A minibinder against the hexitol phosphatase HxpB

An arginine sits on a loop of the bacterial hexitol phosphatase HxpB, offering a binder both a positive charge to pair with and a long side chain to lie against. Next to it are helices with exposed alanine, isoleucine and leucine side chains. We ranked variants of a 64-residue minibinder against this surface, making each round of swaps on the best design so far, the baseline. Every structure and binding effect described here was computed, not measured.

Target sequence: MSAERQIQAAIFDMDGLLIDSEPLWDRAEHKVLGEVGVDFTRRHELPDTRGLRIDLVVELWFAHQPWSGPDQATVVQRIIDYVIAQVEETRPLLPGVREAVALCKAQGLKVGLASASPLYMLEKVLTMFELRDQFDALASADKLDYSKPHPLVYLNCAAALGVDPLCCVALEDSVNGMIASKAARMRSIVVPAAESQNDPRFSLADVKLPSLVSLTRENLLG

Starting binder sequence: MSEYKLEIEQVVGDAPAFGVINGKPVVMMYEDGEYYHIADPELDNDEVAEIVKEAMEKIREERR

The starting binder met the target mainly with its beta strands. Its Glu31 and Tyr36 engaged that arginine, Arg185, while its Phe18 and Val27 covered target Ile179. Binder Pro16 and Met29 rested on target Ala183, and binder Val12, Pro25, Ile38 and Asp40 completed the footprint.

Carrying the first swap, methionine 29 to tyrosine, the modelled complex appeared less stable than the baseline. Met29, on the binder's third strand, had lain against target Ala183, and with tyrosine there the binder could not be placed reliably. An alanine lets its partner come very close, so there may have been little room for a rigid ring. Methionine stayed.

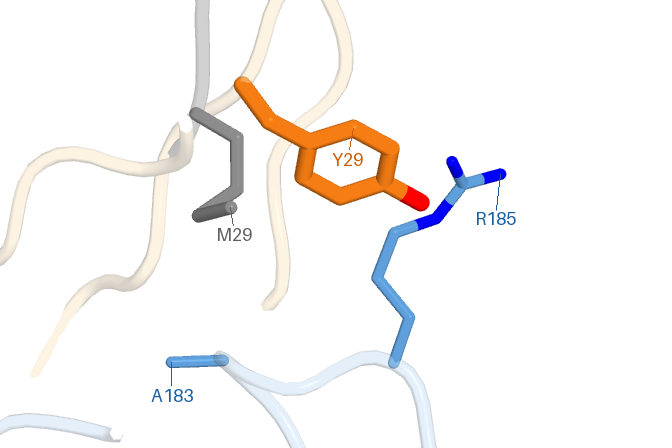
Methionine 29 to tyrosine, with the old side chain in gray, the new one in orange, and target Ala183 and Arg185 in blue. The close-ups each come from a single predicted structure, whose polar contacts are dashed; some don't hold up in repeat predictions, and the text doesn't count them.

Once the binder acquired proline 16 to leucine in round two, the complex was predicted to be far more stable. The local contacts did not explain this: the proline, on the second strand, had sat against target Pro151 and Ala183, whereas leucine only grazed those residues, Pro149 and His150. Proline lacks an amide hydrogen and restricts the backbone, so replacing it may have let the sheet settle better on the target. The Leu16 design became the baseline.

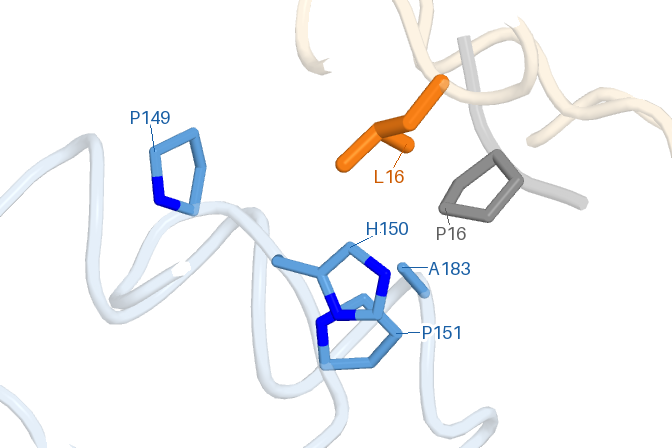
Proline 16 to leucine, beside target Pro149, His150, Pro151 and Ala183.

In round three, our model estimated that leucine 16 to methionine together with phenylalanine 18 to isoleucine greatly diminished binding. Met16 rested on target Ala183. Further along the strand, Phe18 had spanned target Val175, Ile179 and Arg201, while the smaller isoleucine met Pro149 and Ile179. Elsewhere, binder Gln10 lost its hydrogen bond to target Asn176, and binder Val12 came away from target Tyr146. Losing the ring's reach was a plausible cause, but neither swap was tested alone.

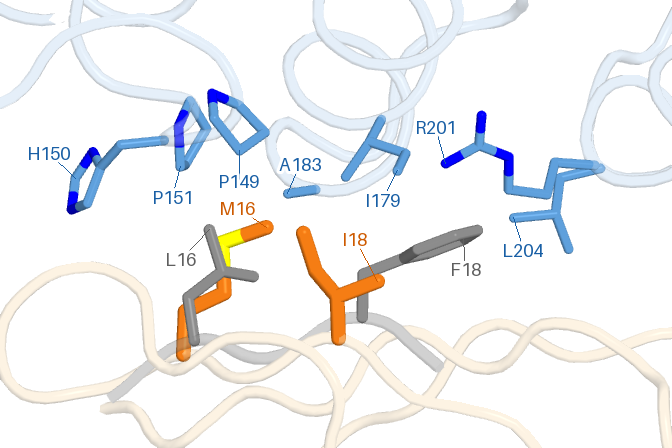
Leucine 16 to methionine and phenylalanine 18 to isoleucine, among target residues including Pro149, Ile179, Ala183 and Arg201.

Glutamate 9 to tryptophan, in round four, was computed to be strongly unfavorable for binding. In the baseline this first-strand glutamate formed a salt bridge with target Arg201, and the variant had no well-defined binding position. Tryptophan removed the complementary charge and added considerable bulk, either of which could have been responsible.

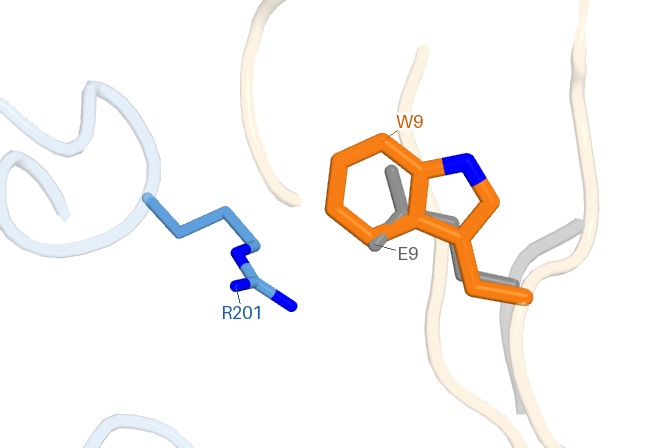
Glutamate 9 to tryptophan, next to target Arg201.

The round five variant, leucine 16 to arginine plus proline 25 to lysine, had far lower predicted affinity than the baseline. Leu16 had skimmed the target around Pro151, and Pro25, on the third strand, had nestled against target Arg201 and Leu204. No trustworthy arrangement emerged for the variant. Extra positive charge seemed a poor match for a site already bearing arginine and lysine, though this round could not divide the blame.

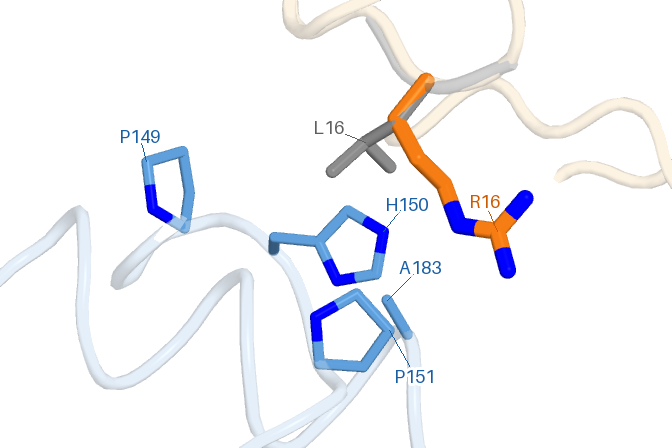
Leucine 16 to arginine, with the variant laid onto the earlier design's pose near target Pro149, His150, Pro151 and Ala183.

After valine 12 to tyrosine in round six, the binder was expected to hold the target much more loosely than the baseline did. Val12, on the first strand, had fitted against target loop residues Tyr146, Pro149 and His150. Tyrosine still reached Tyr146 and His150 but gave up Pro149, and the hydrogen bond from binder Gln10 to target Asn176 disappeared. The larger side chain probably pushed the strand out of position.

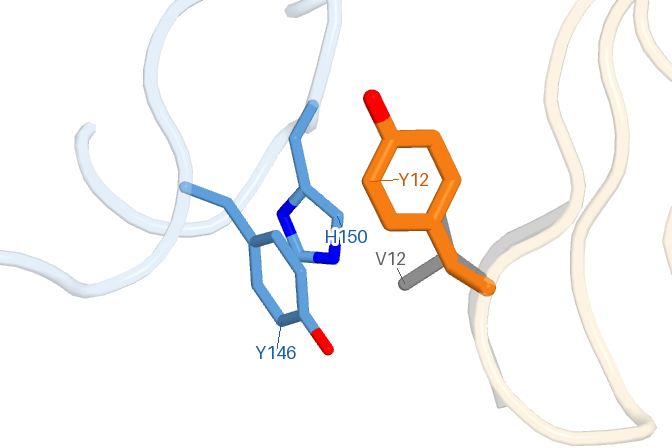
Valine 12 to tyrosine, with the old binder laid onto the new pose beside target Tyr146 and His150.

Carrying valine 27 to isoleucine and aspartate 40 to leucine, the round seven complex appeared more stable than the baseline in the prediction. On the third strand, Ile27 kept valine's contact with target Ile179 and extended to Lys182 and Leu204. In a binder loop, Leu40 traded aspartate's hydrogen bond to target Ser203 for packing against Ser203 and Leu204. Both swaps brought nonpolar surface to that target leucine, which may explain the gain, although neither could be credited separately. Both joined Leu16 in the new baseline.

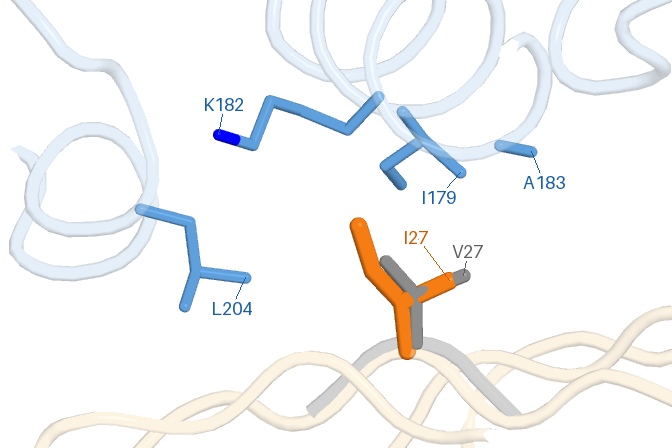
Valine 27 to isoleucine, with target Ile179, Lys182, Ala183 and Leu204.

With proline 25 to aspartate and methionine 29 to tyrosine in round eight, the complex was predicted to become far less stable. The proline had met target Arg201 and Leu204, and the methionine target Ala183, but the variant's placement was too uncertain to assign contacts. Tyrosine 29 had already done poorly alone on the starting design, so the aspartate's share was unclear. Any attraction between it and target Arg201 was evidently not enough to compensate.

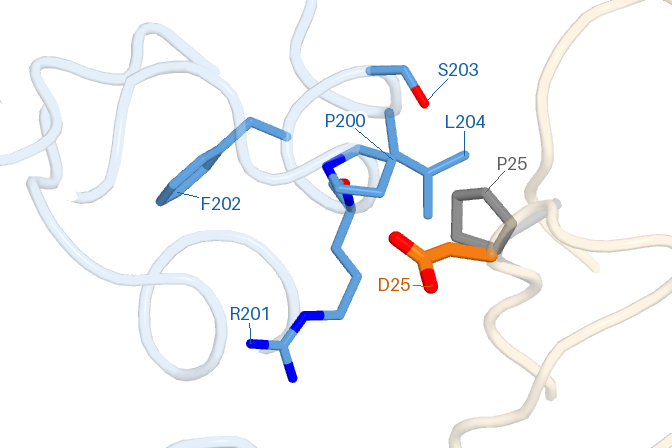
Proline 25 to aspartate, superposed on the earlier design's pose alongside target Pro200 through Leu204.

For round nine, our model estimated that methionine 29 to tryptophan sharply reduced binding. Where methionine had tucked against target Ala183, the tryptophan variant found no dependable fit. This echoed the tyrosine result and strengthened the suspicion that the space there could not take a broad aromatic ring.

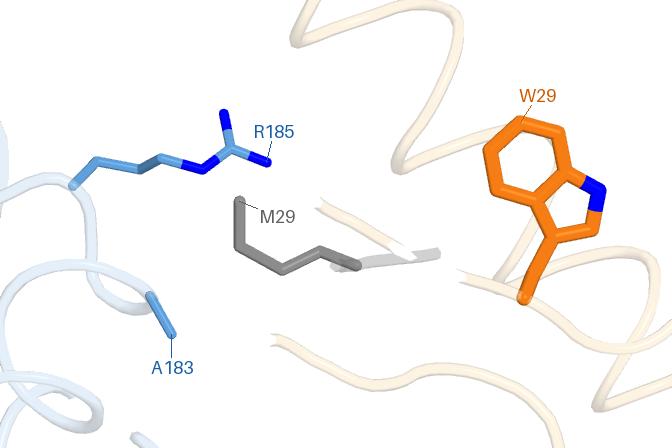
Methionine 29 to tryptophan, overlaid on the earlier design's pose near target Ala183 and Arg185.

In round ten, glutamate 31 to tryptophan was predicted to be highly unfavorable for binding. Glu31, on the third strand, had made a salt bridge with target Arg185, and after the swap the binder's position was unresolved. Tryptophan can stack against arginine in a suitable geometry, but here it apparently could not substitute for the charge pair.

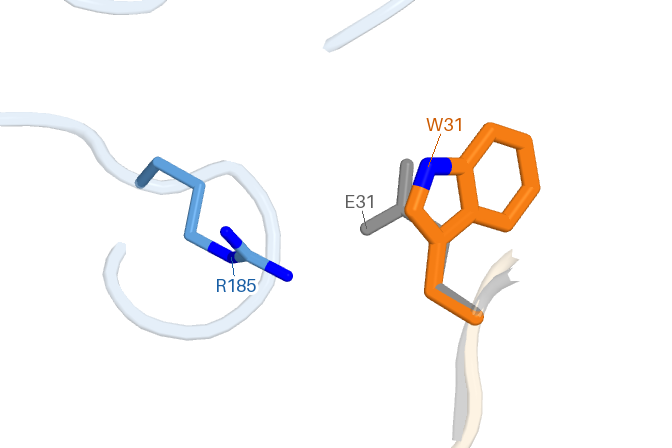
Glutamate 31 to tryptophan, placed on the earlier design's pose beside target Arg185.

The variant in round eleven, proline 25 to glutamine with tyrosine 36 to aspartate, showed much lower computed affinity than the baseline. Pro25 had lain against target Arg201 and Leu204, and Tyr36, on the fourth strand, along target Arg185. No convincing complex was obtained. Although aspartate complements arginine in charge, it lacks the flat face of tyrosine, so lost packing at either position might have accounted for the drop.

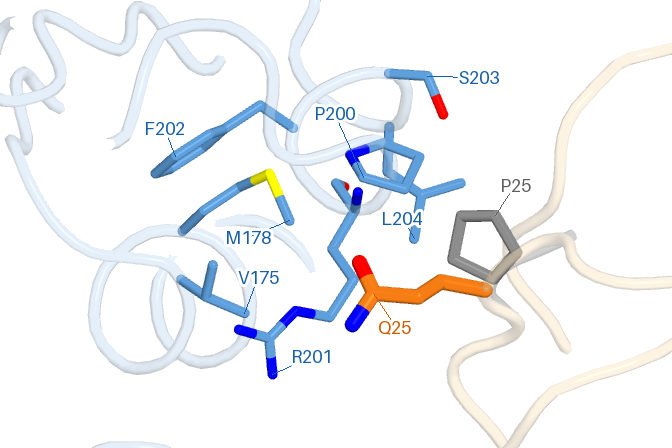
Proline 25 to glutamine, laid onto the earlier design's pose with target Val175, Met178 and Pro200 through Leu204.

After alanine 39 to tyrosine in round twelve, the modelled binder held on far more loosely than the baseline. This loop alanine had only brushed target Leu204, yet replacing it left the binder without a clear docking position. So slight a contact hardly explained the loss. Perhaps the ring crowded the interface or distorted the loop between the binder's Ile38 and Leu40.

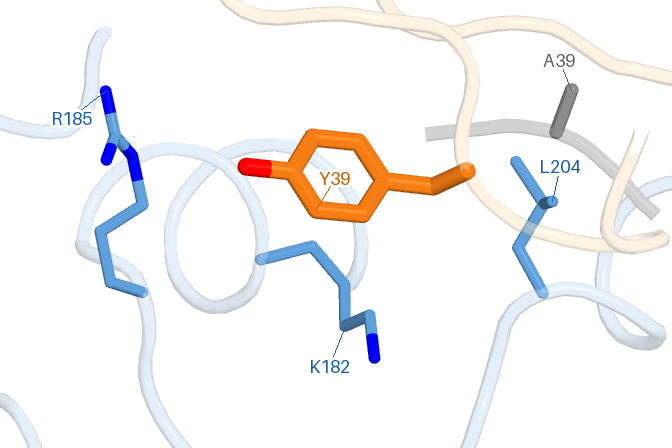
Alanine 39 to tyrosine, superposed on the earlier design's pose with target Lys182, Arg185 and Leu204.

Carrying methionine 29 to leucine, the computed complex in round thirteen looked much less stable than the baseline. The swap was chemically conservative, but the contact with target Ala183 again gave way to an uncertain placement. Size alone therefore could not account for this position. Leucine, tyrosine and tryptophan all branch at the gamma carbon, which suggested that the fit depended on methionine's slender, flexible chain.

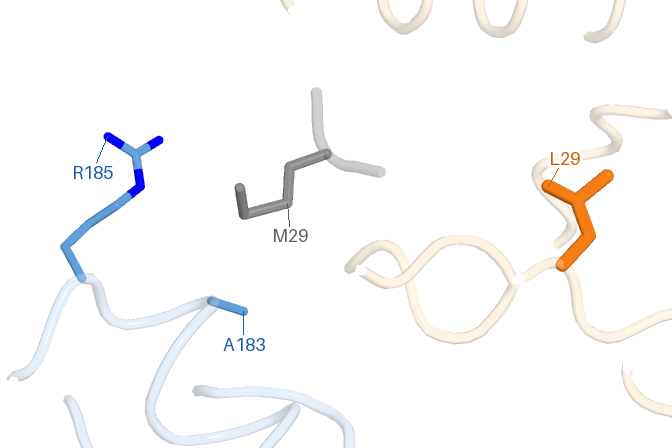
Methionine 29 to leucine, overlaid on the earlier design's pose by target Ala183 and Arg185.

When the binder took on glutamate 31 to lysine and leucine 40 to isoleucine in round fourteen, the complex was expected to be far less stable. Lys31 made no lasting target contact in place of the salt bridge, and binder Tyr36 also lost its hold on target Arg185. Ile40 still touched target Ser203 but no longer reached Leu204. Repulsion between lysine and arginine was a likely contributor, though its cost could not be separated from that of the thinner packing.

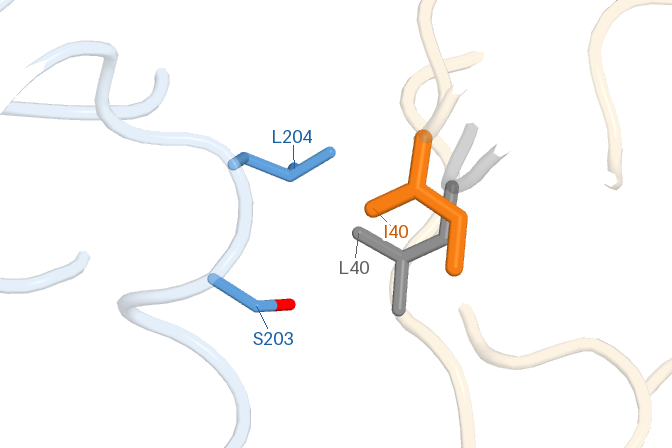
Leucine 40 to isoleucine, next to target Ser203 and Leu204.

In round fifteen, our model estimated that proline 25 to alanine combined with isoleucine 38 to methionine weakened binding severely. Ile38, on the fourth strand, had leaned on target Lys182, and Pro25 on target Arg201 and Leu204. The variant gave no reliable structure to compare. Both swaps replaced a conformationally restricted residue with a freer one, possibly loosening this side of the sheet, but their effects were not isolated.

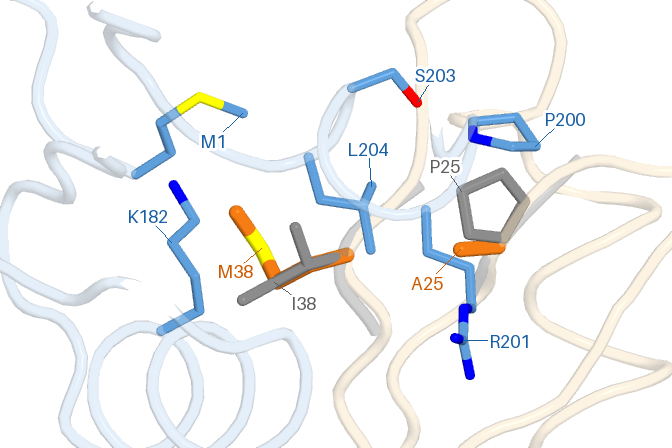
Proline 25 to alanine and isoleucine 38 to methionine, laid onto the earlier design's pose near target residues including Lys182, Arg201 and Leu204.

Proline 25 to lysine on its own, in round sixteen, was predicted to be very unfavorable for binding. With the proline gone from target Arg201 and Leu204, the binder had no settled orientation. This swap was thus damaging even without the arginine that accompanied it in round five. Charge repulsion may have contributed, but designs with aspartate, glutamine or alanine here had also fared badly, albeit alongside other swaps, so loss of the compact ring was the simpler common explanation.

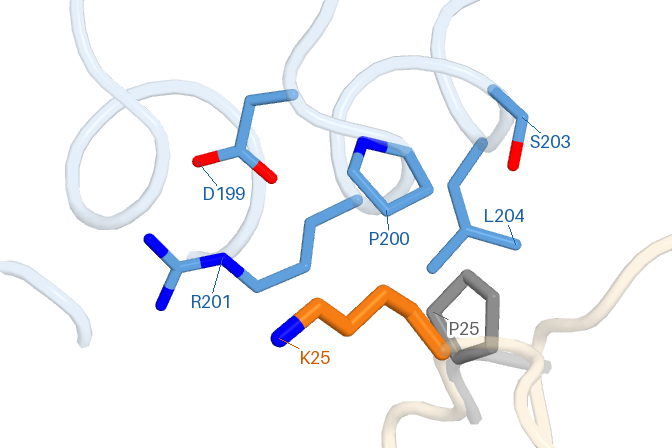
Proline 25 to lysine, placed on the earlier design's pose with target Asp199, Pro200, Arg201, Ser203 and Leu204.

After alanine 39 to arginine in round seventeen, the binder's predicted grip was far looser than the baseline's. Alanine had made only glancing contact with target Leu204, and the arginine variant could not be docked with any certainty. Since tyrosine had behaved similarly despite its different chemistry, a shortage of room seemed more likely than a problem of charge alone.

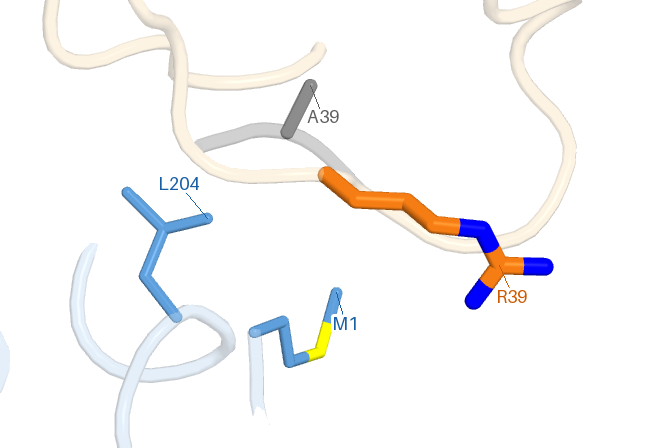
Alanine 39 to arginine, superposed on the earlier design's pose near target Met1 and Leu204.

The best design overall was the one from round seven, carrying proline 16 to leucine, valine 27 to isoleucine and aspartate 40 to leucine. It ranked far above the start in predicted binding, and its interface was modelled with confidence.

Final binder sequence: MSEYKLEIEQVVGDALAFGVINGKPVIMMYEDGEYYHIALPELDNDEVAEIVKEAMEKIREERR

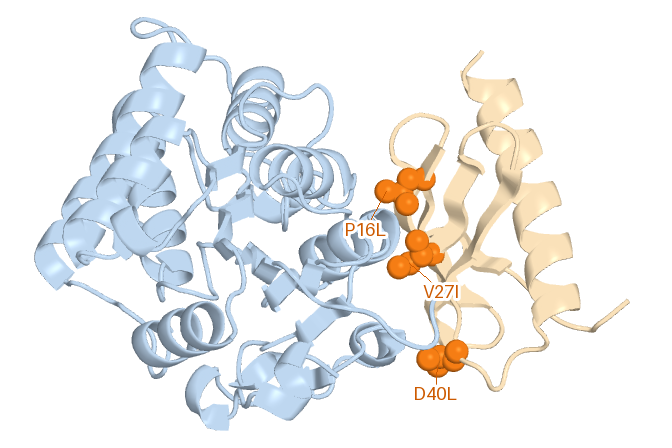
The whole final complex, with the target in pale blue, the binder in pale orange and the side chains that differ from the start as orange spheres.

Taken together, the predictions favored a sheet that laid closely fitted nonpolar side chains over target Ile179, Ala183 and Leu204. On the binder, that meant a broad ring at Phe18, a compact one at Pro25, an unbranched chain at Met29, and the aliphatic pair Ile27 and Leu40, with Ile38 against target Lys182. Leucine was much preferred to proline at position 16, possibly for the backbone's sake. Around this core, the favored binder met target Arg185 with an acid at position 31 and an aromatic face at 36, fitted a small Val12 against the target's Tyr146 loop, and kept Gln10 hydrogen bonded to target Asn176.

The predictions argued against bulky aromatics at binder positions 9, 12, 29 and 31, against even leucine at 29, and against large side chains at 39. Every variant that added lysine or arginine also ranked far lower. What they favored for this site was a modest extension of nonpolar contact that left the partners of target Arg185 in place.